# Nanobody variants against the Bacillaceae protein BN1002_00961

The site on BN1002_00961, a UPF0738 protein from Bacillaceae, poses a problem of mixed chemistry. Exposed tyrosines and aliphatic side chains lie among charged residues, many of them acidic, so a binder must cover nonpolar surface while leaving polar groups with partners or access to water. All structures and binding outcomes here come from computational prediction, not measurement.

Target sequence: MKKRVLVTDSEIQNSELILKTNEAIDGLSPRGQMLVDSDQLSFVYLMEEGDEYVYILLPESVWADMKKGYDESLPVFLQAKESRIGLTGFNDELGYLAENIKGNSNYGETMAAKVETIFY

Starting nanobody: QVQLVESGGGLVQAGGSLRLSCAASGFTSSPLMMAWYRQAPGKQRELVAAIFSDGLKNYADFVKGRFTISRGNAKNTVYLQMNSLSVEDTAVYYCATIGPNRDLGGLDYWGQGTQVTVSS

Structure prediction before any mutation:
Amino acid sequence: MKKRVLVTDSEIQNSELILKTNEAIDGLSPRGQMLVDSDQLSFVYLMEEGDEYVYILLPESVWADMKKGYDESLPVFLQAKESRIGLTGFNDELGYLAENIKGNSNYGETMAAKVETIFY
Amino acid sequence: QVQLVESGGGLVQAGGSLRLSCAASGFTSSPLMMAWYRQAPGKQRELVAAIFSDGLKNYADFVKGRFTISRGNAKNTVYLQMNSLSVEDTAVYYCATIGPNRDLGGLDYWGQGTQVTVSS
């Protein structure tokens, strides 16, 4: 993988979910797709730079705000300093994956338990 | 049933080229991601390249432009064109795919592998 971007903080402001990173995000475009990384206890939102994927890592520390943004259907943005990029399809993908993980030991007991606690 | 069958491995001199093929069958629709992994004796399995259903790609850093992943016309065939091979590329090469769980921590289906041996 050529680039991973860690989200380190989040906030809900002006009816928007803001996912914050200390890494540069210039040149990234949203892909509207999400994966799970059960080994790292993270969701992964896919972005692209050129013809390659860039993985936006969404650790457990921001899941509570993600749940609130999902319940309120808030638009979601990735922000680095003064730049921000809208994450298309974020809530649809999150809802799909969280429901698949719920009660599903194929993701590992730790991932499933944490998703159940925070999103349900 | 889902099957992944690799072919195209063999013995090649350093500096040479090989083209690996992976034929997938038993899917009802094209998988989201297909990937090549490799494992040398005594080493951990490592990603070589991945291609997503929309044609976007990822390469490991050690590839350094020497390998190209592509899809065939049949959509269930994936190739790995390997150029400028060195002894350090000697490994068993596996085709793998991500299933409906979309979990990077557990790719659902693996082939049996094809041996690539690079002689000095």
């Amino acid at each position: 993988m050529k680039k991973r971007v860690l989200v380190t903080d989040s906030e809900i402001q002006n009816s928007e979910l803001i996912l914050k990173t200390n890494e540069a995000i210039d040149g990234l475009s949203p892909r509207g797709q999400m994966l799970v990384d059960s080994d790292q206890l993270s969701f992964v939102y896919l972005m692209e730079e050129g013809d390659e994927y860039v993985y936006i890592l969404l650790p457990e520390s921001v899941w509570a705000d993600m749940k609130k943004g999902y319940d309120e259907s808030l638009p979601v943005f990735l922000q680095a300093k003064e730049s921000r990029i809208g994450l298309t399809g974020f809530n649809d993908e999150l809802g799909y994956l969280a429901e698949n993980i719920k009660g599903n030991s194929n993701y590992g007991e730790t991932m499933a338990a944490k998703v159940e606690t925070i999103f349900y | 049933q889902v099957q992944l069958v690799e072919s195209g491995g063999g013995l090649v001199q350093a500096g040479g080229s090989l083209r690996l093929s992976c034929a997938a069958s038993g899917f009802t629709s094209s998988p989201l991601m297909m990937a090549w992994y490799r494992q040398a004796p005594g080493k951990q399995r490592e990603l070589v390249a991945a291609i997503f259903s929309d044609g976007l790609k990822n390469y490991a850093d050690f590839v350094k432009g020497r390998f190209t992943i592509s899809r065939g016309n049949a959509k269930n065939t994936v190739y790995l064109q390997m150029n400028s091979l060195s002894v350090e590329d000697t490994a068993v090469y596996y085709c793998a795919t991500i299933g409906p769980n979309r979990d990077l921590g557990g790719l659902d289906y693996w082939g049996q592998g094809t041996q690539v041996t690079v002689s000095s």

Numbering is sequential along each chain and follows no antibody scheme. Each trial modifies the baseline, the best design so far, and is compared with it. CDR1, CDR2 and CDR3 are the nanobody's variable loops.

## 1. Position 103

Changing aspartate 103 to glutamate in CDR3 is predicted to impair binding. The aspartate hydrogen-bonds to target Ser38 and lies against target Val36 and Tyr107. The variant cannot be placed reliably, but since charge is conserved, side-chain length may matter.

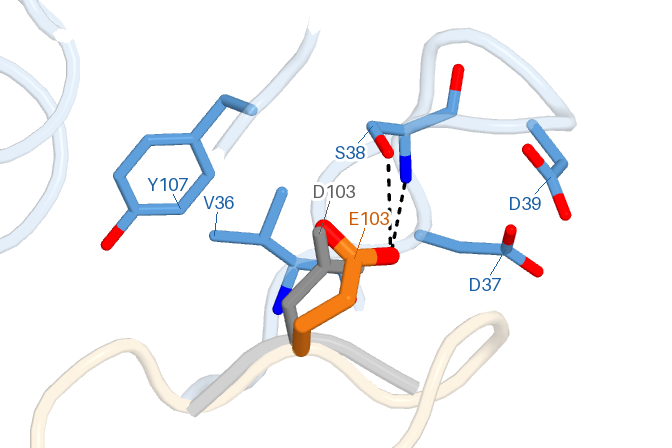
Aspartate 103 (gray) to glutamate (orange), with target Val36, Ser38 and Tyr107 in blue. Dashes in these pictures mark polar contacts in a single prediction; the text follows the consensus of the predictions, so the two can differ.

## 2. Positions 56, 58 and 103

Together, leucine 56 to tyrosine, asparagine 58 to arginine and aspartate 103 to isoleucine are predicted to impair binding. Both original CDR2 residues touch target Tyr53, and isoleucine cannot reproduce the aspartate's side-chain hydrogen bonds. The new arrangement is uncertain, and no single replacement can be blamed.

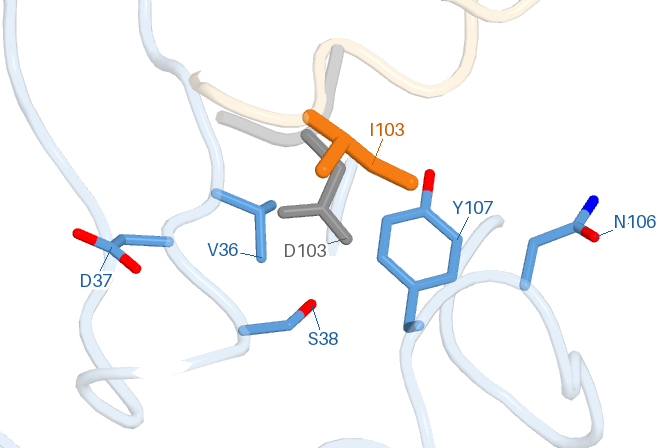
Aspartate 103 to isoleucine, near target Val36, Ser38 and Tyr107.

## 3. Position 56

Changing leucine 56 to methionine in CDR2 is predicted to improve binding greatly. Methionine keeps the contacts with target Glu48, Asp51 and Tyr53 and adds Glu52, while binder Asn58 gains a hydrogen bond to target Tyr55. A flexible, unbranched chain may follow this surface more closely. Met56 enters the baseline.

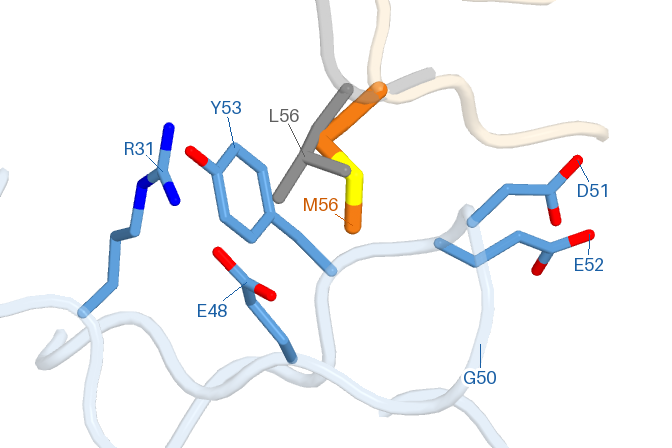
Leucine 56 to methionine, with target Glu48, Asp51, Glu52 and Tyr53.

## 4. Positions 32, 52 and 103

Combining leucine 32 to arginine, phenylalanine 52 to arginine and aspartate 103 to asparagine is predicted to impair binding severely. In the baseline, CDR1's Leu32 meets target Gln33, and CDR2's Phe52 meets target Tyr53 and Tyr55. Adding charge at both may disrupt packing, though no dependable complex emerges.

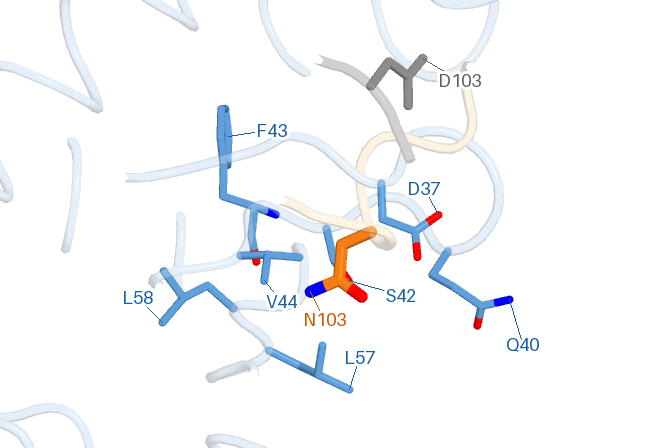
Aspartate 103 to asparagine, overlaid on the baseline pose, with target Asp37, Gln40 and Ser42.

## 5. Position 52

On its own, phenylalanine 52 to isoleucine is predicted to impair binding sharply. Isoleucine retains target Tyr53 but loses Tyr55, and hydrogen bonds from binder Asp54 and Asn58 to these respective tyrosines disappear. The broad ring probably spans both tyrosines and steadies its CDR2 neighbors.

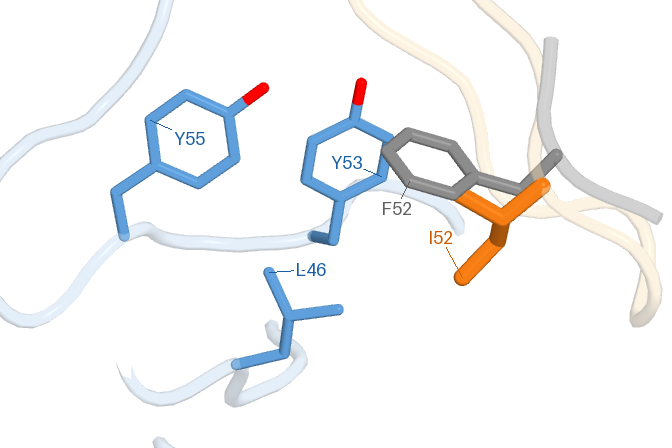
Phenylalanine 52 to isoleucine, beside target Leu46, Tyr53 and Tyr55.

## 6. Position 58

The replacement of asparagine 58 by isoleucine is predicted to impair binding greatly. Asparagine hydrogen-bonds to the backbone of target Tyr53 and to target Tyr55, whereas isoleucine only rests against them. This target strand appears to need a polar partner here.

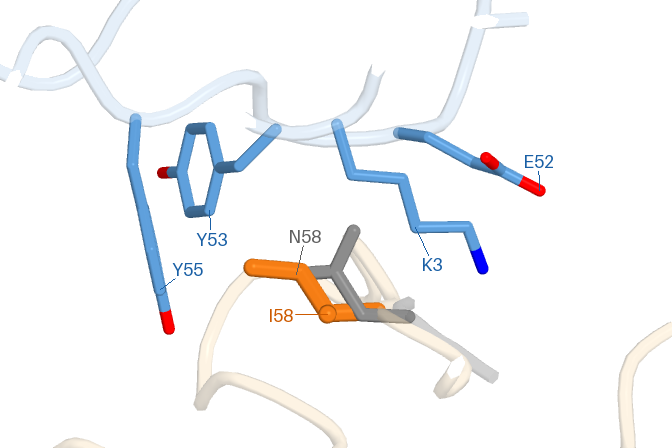
Asparagine 58 to isoleucine, near target Tyr53 and Tyr55.

## 7. Positions 54, 57 and 102

Aspartate 54 to proline, lysine 57 to asparagine and arginine 102 to leucine are jointly predicted to impair binding severely. They remove the charges behind two salt bridges, binder Asp54 to target Arg31 and binder Arg102 to target Glu93. Proline might also disturb the backbone pairing of binder Lys57 with target Asp51, but the variant's position is unresolved.

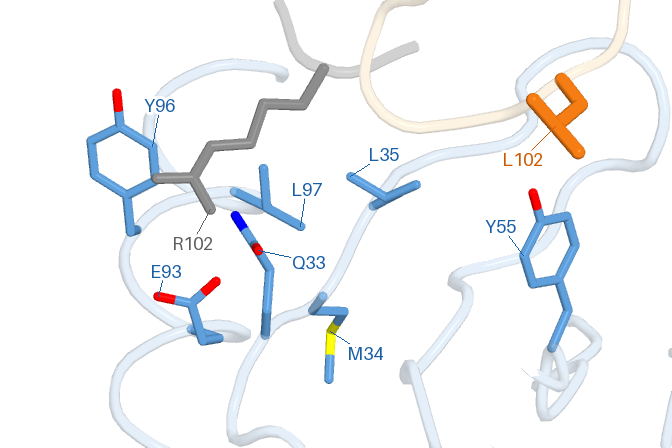
Arginine 102 to leucine, superimposed on the baseline pose, with target Leu35, Glu93 and Tyr96.

## 8. Position 98

In CDR3, isoleucine 98 to asparagine is predicted to impair binding greatly. Isoleucine only grazes target Leu35, and the variant has no trustworthy placement, so contacts do not explain the loss. A nonpolar residue here may support the loop itself.

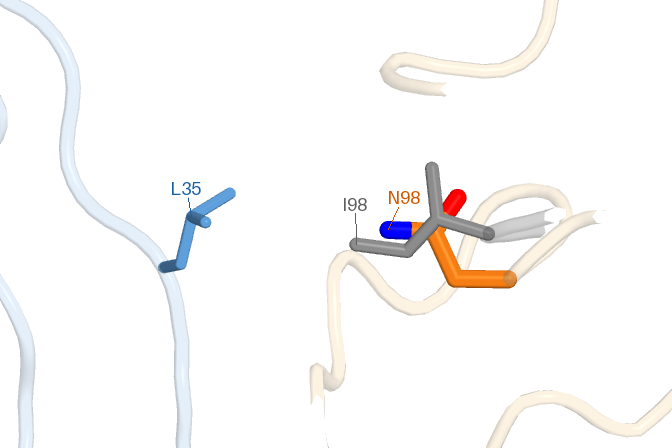
Isoleucine 98 to asparagine, with target Leu35.

## 9. Positions 98, 102 and 103

Changing isoleucine 98 to threonine, arginine 102 to isoleucine and aspartate 103 to alanine is predicted to impair binding strongly. The side chains that bond to target Glu93 and Ser38 vanish together, which plausibly contributes, although the new contacts cannot be established.

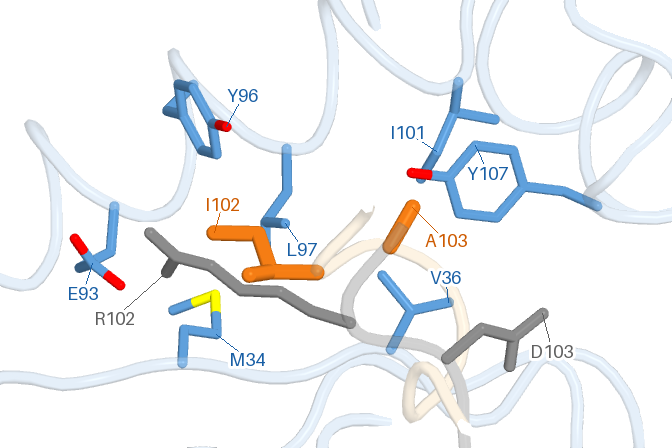
Arginine 102 to isoleucine and aspartate 103 to alanine, overlaid on the baseline pose, with target Val36, Glu93 and Tyr107.

## 10. Position 102

With arginine 102 changed to tyrosine, predicted binding is about the same. Tyrosine loses the salt bridge to target Glu93 but preserves packing with target Leu35, Tyr96 and Leu97 and the backbone hydrogen bond to Val36. Those shared interactions seem more important than charge. The baseline keeps arginine.

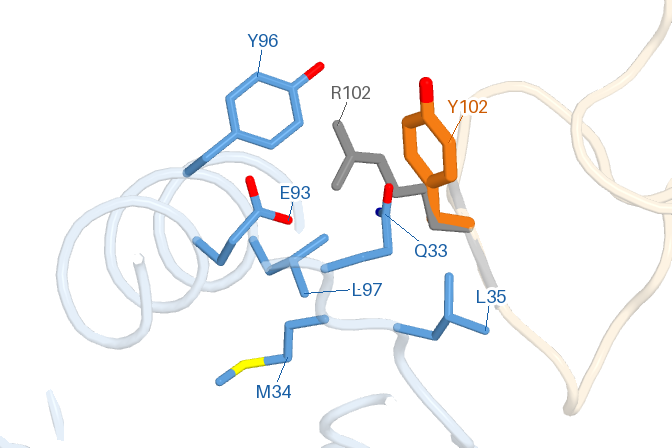
Arginine 102 to tyrosine, among target Leu35, Glu93, Tyr96 and Leu97.

## 11. Position 98

Isoleucine 98 to phenylalanine is predicted to impair binding. The ring makes fuller contact with target Leu35, so lost packing is not the explanation. Given the asparagine result, this position may prefer a nonpolar residue of moderate size.

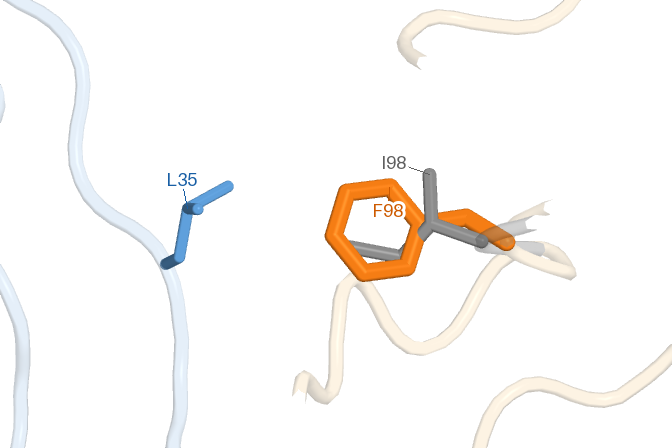
Isoleucine 98 to phenylalanine, beside target Leu35.

## 12. Positions 30, 101 and 106

Together, serine 30 to glutamate, asparagine 101 to arginine and glycine 106 to asparagine are predicted to improve binding greatly. Binder Arg101 keeps the contacts with target Tyr107 and adds packing and a hydrogen bond at target Asn106, in the same helix. Binder position 30 has no persistent contact, position 106 remains peripheral, and Asp103 loses some packing. Arginine's reach may help, but its effect is not isolated. All three replacements are carried forward.

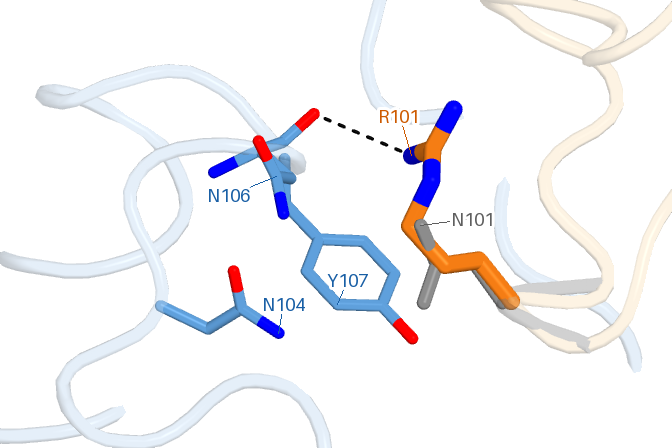
Asparagine 101 to arginine, near target Asn104, Asn106 and Tyr107.

## 13. Position 101

Changing arginine 101 to valine is predicted to impair binding sharply. Valine still touches target Asn106 and Tyr107 but hydrogen-bonds to neither, and contacts gained elsewhere do not compensate. This suggests that a long, polar side chain suits this helix.

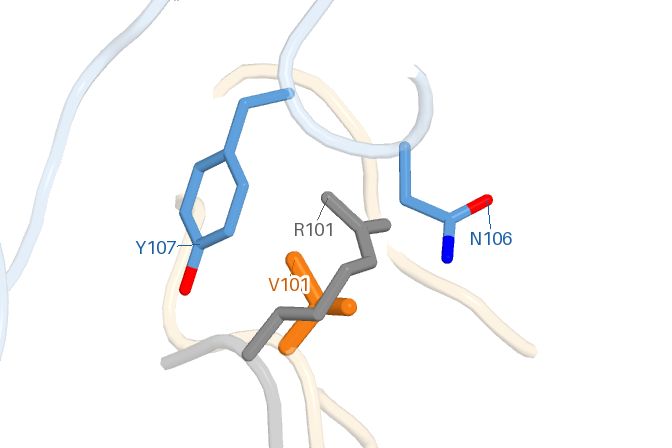
Arginine 101 to valine, with target Asn106 and Tyr107.

## 14. Position 106

In CDR3, asparagine 106 to glutamine leaves predicted binding essentially unchanged. Glancing contacts with target Ser38 and Asn106 give way to a hydrogen bond with target Asp39, perhaps worth little in competition with water. The baseline retains asparagine.

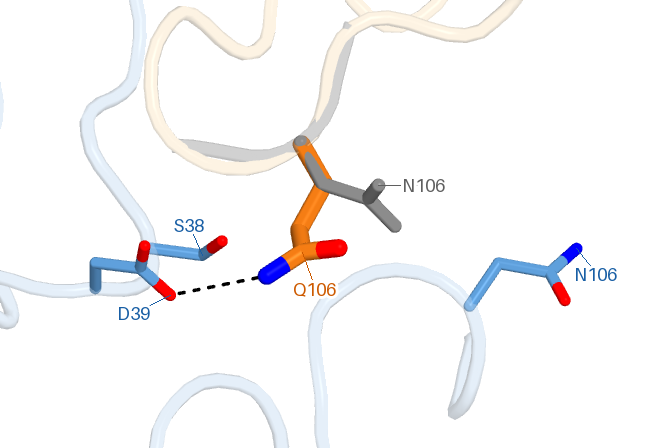
Binder asparagine 106 to glutamine, near target Ser38, Asp39 and Asn106.

## 15. Position 59

Tyrosine 59 to leucine in CDR2 makes little difference to predicted binding. Tyrosine brushes target Lys2 and Glu52, and leucine brushes target Met1 and Lys2, so neither side chain seems to contribute much. Tyrosine stays.

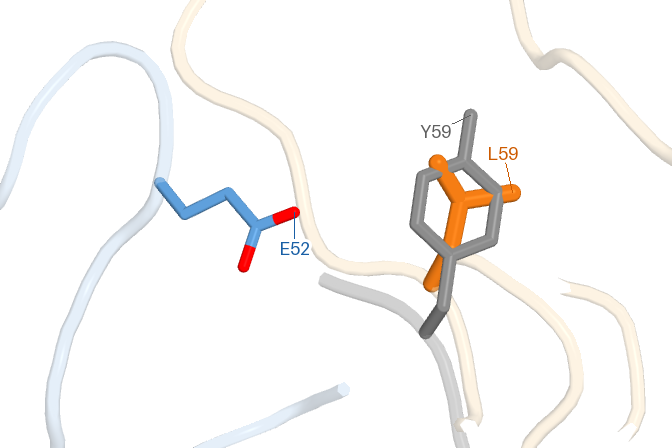
Tyrosine 59 to leucine, beside target Glu52.

## 16. Positions 54, 103 and 105

The combination of aspartate 54 to phenylalanine, aspartate 103 to proline and glycine 105 to asparagine is predicted to impair binding severely. It removes the carboxylates that engage target Arg31 and Ser38. Adding proline and losing glycine may also restrict CDR3, although the modelled complex is too uncertain to tell.

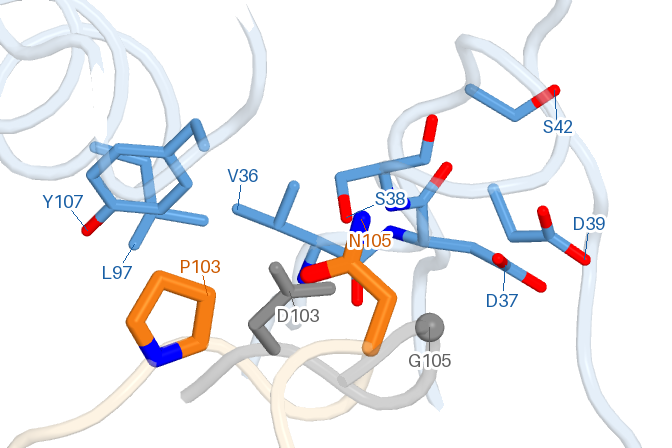
Aspartate 103 to proline and glycine 105 to asparagine, superimposed on the baseline pose, with target Val36, Asp37 and Ser38.

## 17. Position 107

Leucine 107 to proline in CDR3 is predicted to improve binding. Neither residue consistently touches the target, so the effect is presumably indirect, perhaps through loop stiffening. Binder Phe52 gains packing with target Leu35 and Tyr55, and binder Asp54 meets target Tyr53 and escapes the like charge of Glu48. Binder Asn58 loses its hydrogen bond to target Tyr55. Pro107 joins the baseline.

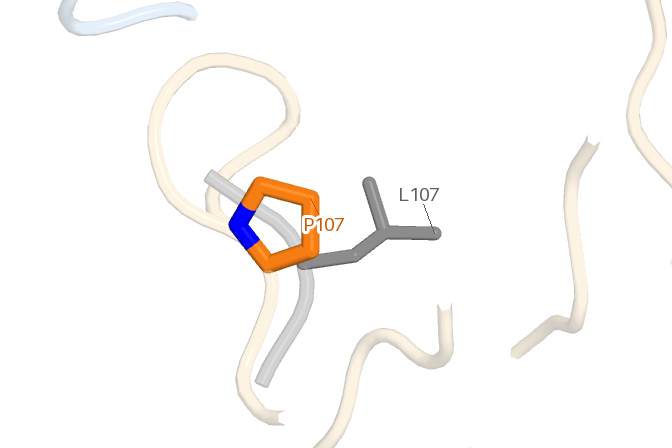
Leucine 107 to proline, with no target residue near enough to show.

## 18. Positions 50, 55 and 59

In CDR2, alanine 50 to valine, glycine 55 to arginine and tyrosine 59 to serine are predicted to impair binding greatly. Position 50 still only skims target Tyr55, and the arginine finds no lasting partner. Position 59 loses target Arg4 and Glu52, while binder Lys57 loses its backbone hydrogen bond and salt bridge to target Asp51, suggesting that the loop shifts.

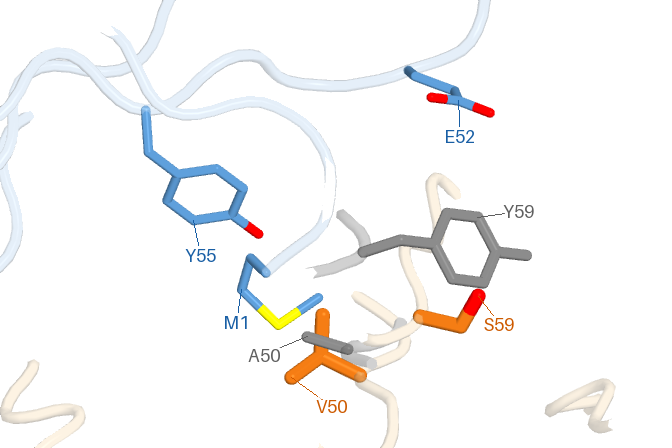
Tyrosine 59 to serine and alanine 50 to valine, with target Met1, Glu52 and Tyr55.

## 19. Positions 54, 56 and 101

Aspartate 54 to asparagine, methionine 56 to leucine and arginine 101 to valine are together predicted to impair binding strongly. They lose, respectively, the salt bridge to target Arg31, packing with target Glu52, and contact with target Asn106. Leucine and valine each fare poorly in single comparisons, so the asparagine's share is unclear.

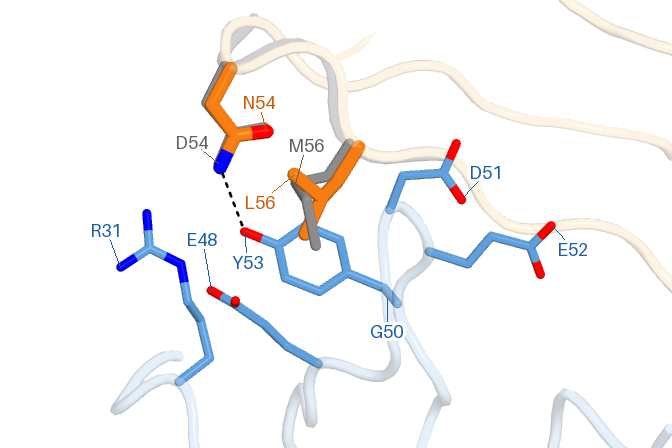
Methionine 56 to leucine and aspartate 54 to asparagine, near target Arg31, Glu52 and Tyr53.

## The preferred design and its interface

The best design is that of trial 17, which differs from the start by Glu30, Met56, Arg101, Asn106 and Pro107. As a set, these replacements are predicted to improve binding greatly.

Final nanobody: QVQLVESGGGLVQAGGSLRLSCAASGFTSEPLMMAWYRQAPGKQRELVAAIFSDGMKNYADFVKGRFTISRGNAKNTVYLQMNSLSVEDTAVYYCATIGPRRDLGNPDYWGQGTQVTVSS

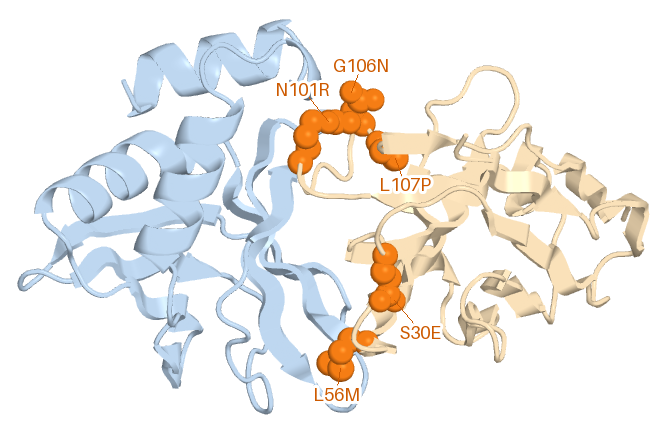
The final complex, with the target pale blue, the binder pale orange and side chains that differ from the start as orange spheres.

The predictions favor an interface carried by two loops. In CDR2, they favor an aromatic ring at 52 across target Tyr53 and Tyr55, flexible methionine at 56 and hydrogen-bonding asparagine at 58. Binder Asp54 and Lys57 pair with target Arg31 and Asp51, although neither is tested alone.

In CDR3, they favor a medium-sized nonpolar residue at 98, arginine at 101, a large side chain such as arginine or tyrosine at 102, short aspartate at 103 beside target Ser38, and proline at 107. Binder Arg102 and the unvaried Leu104 both form backbone hydrogen bonds with target Val36.

Binder positions 59 and 106 tolerate some change. The predictions argue against trading the ring at 52 or the polar groups at 58 and 101 for branched aliphatic chains, lengthening the side chain at 103, or making 98 polar or bulky.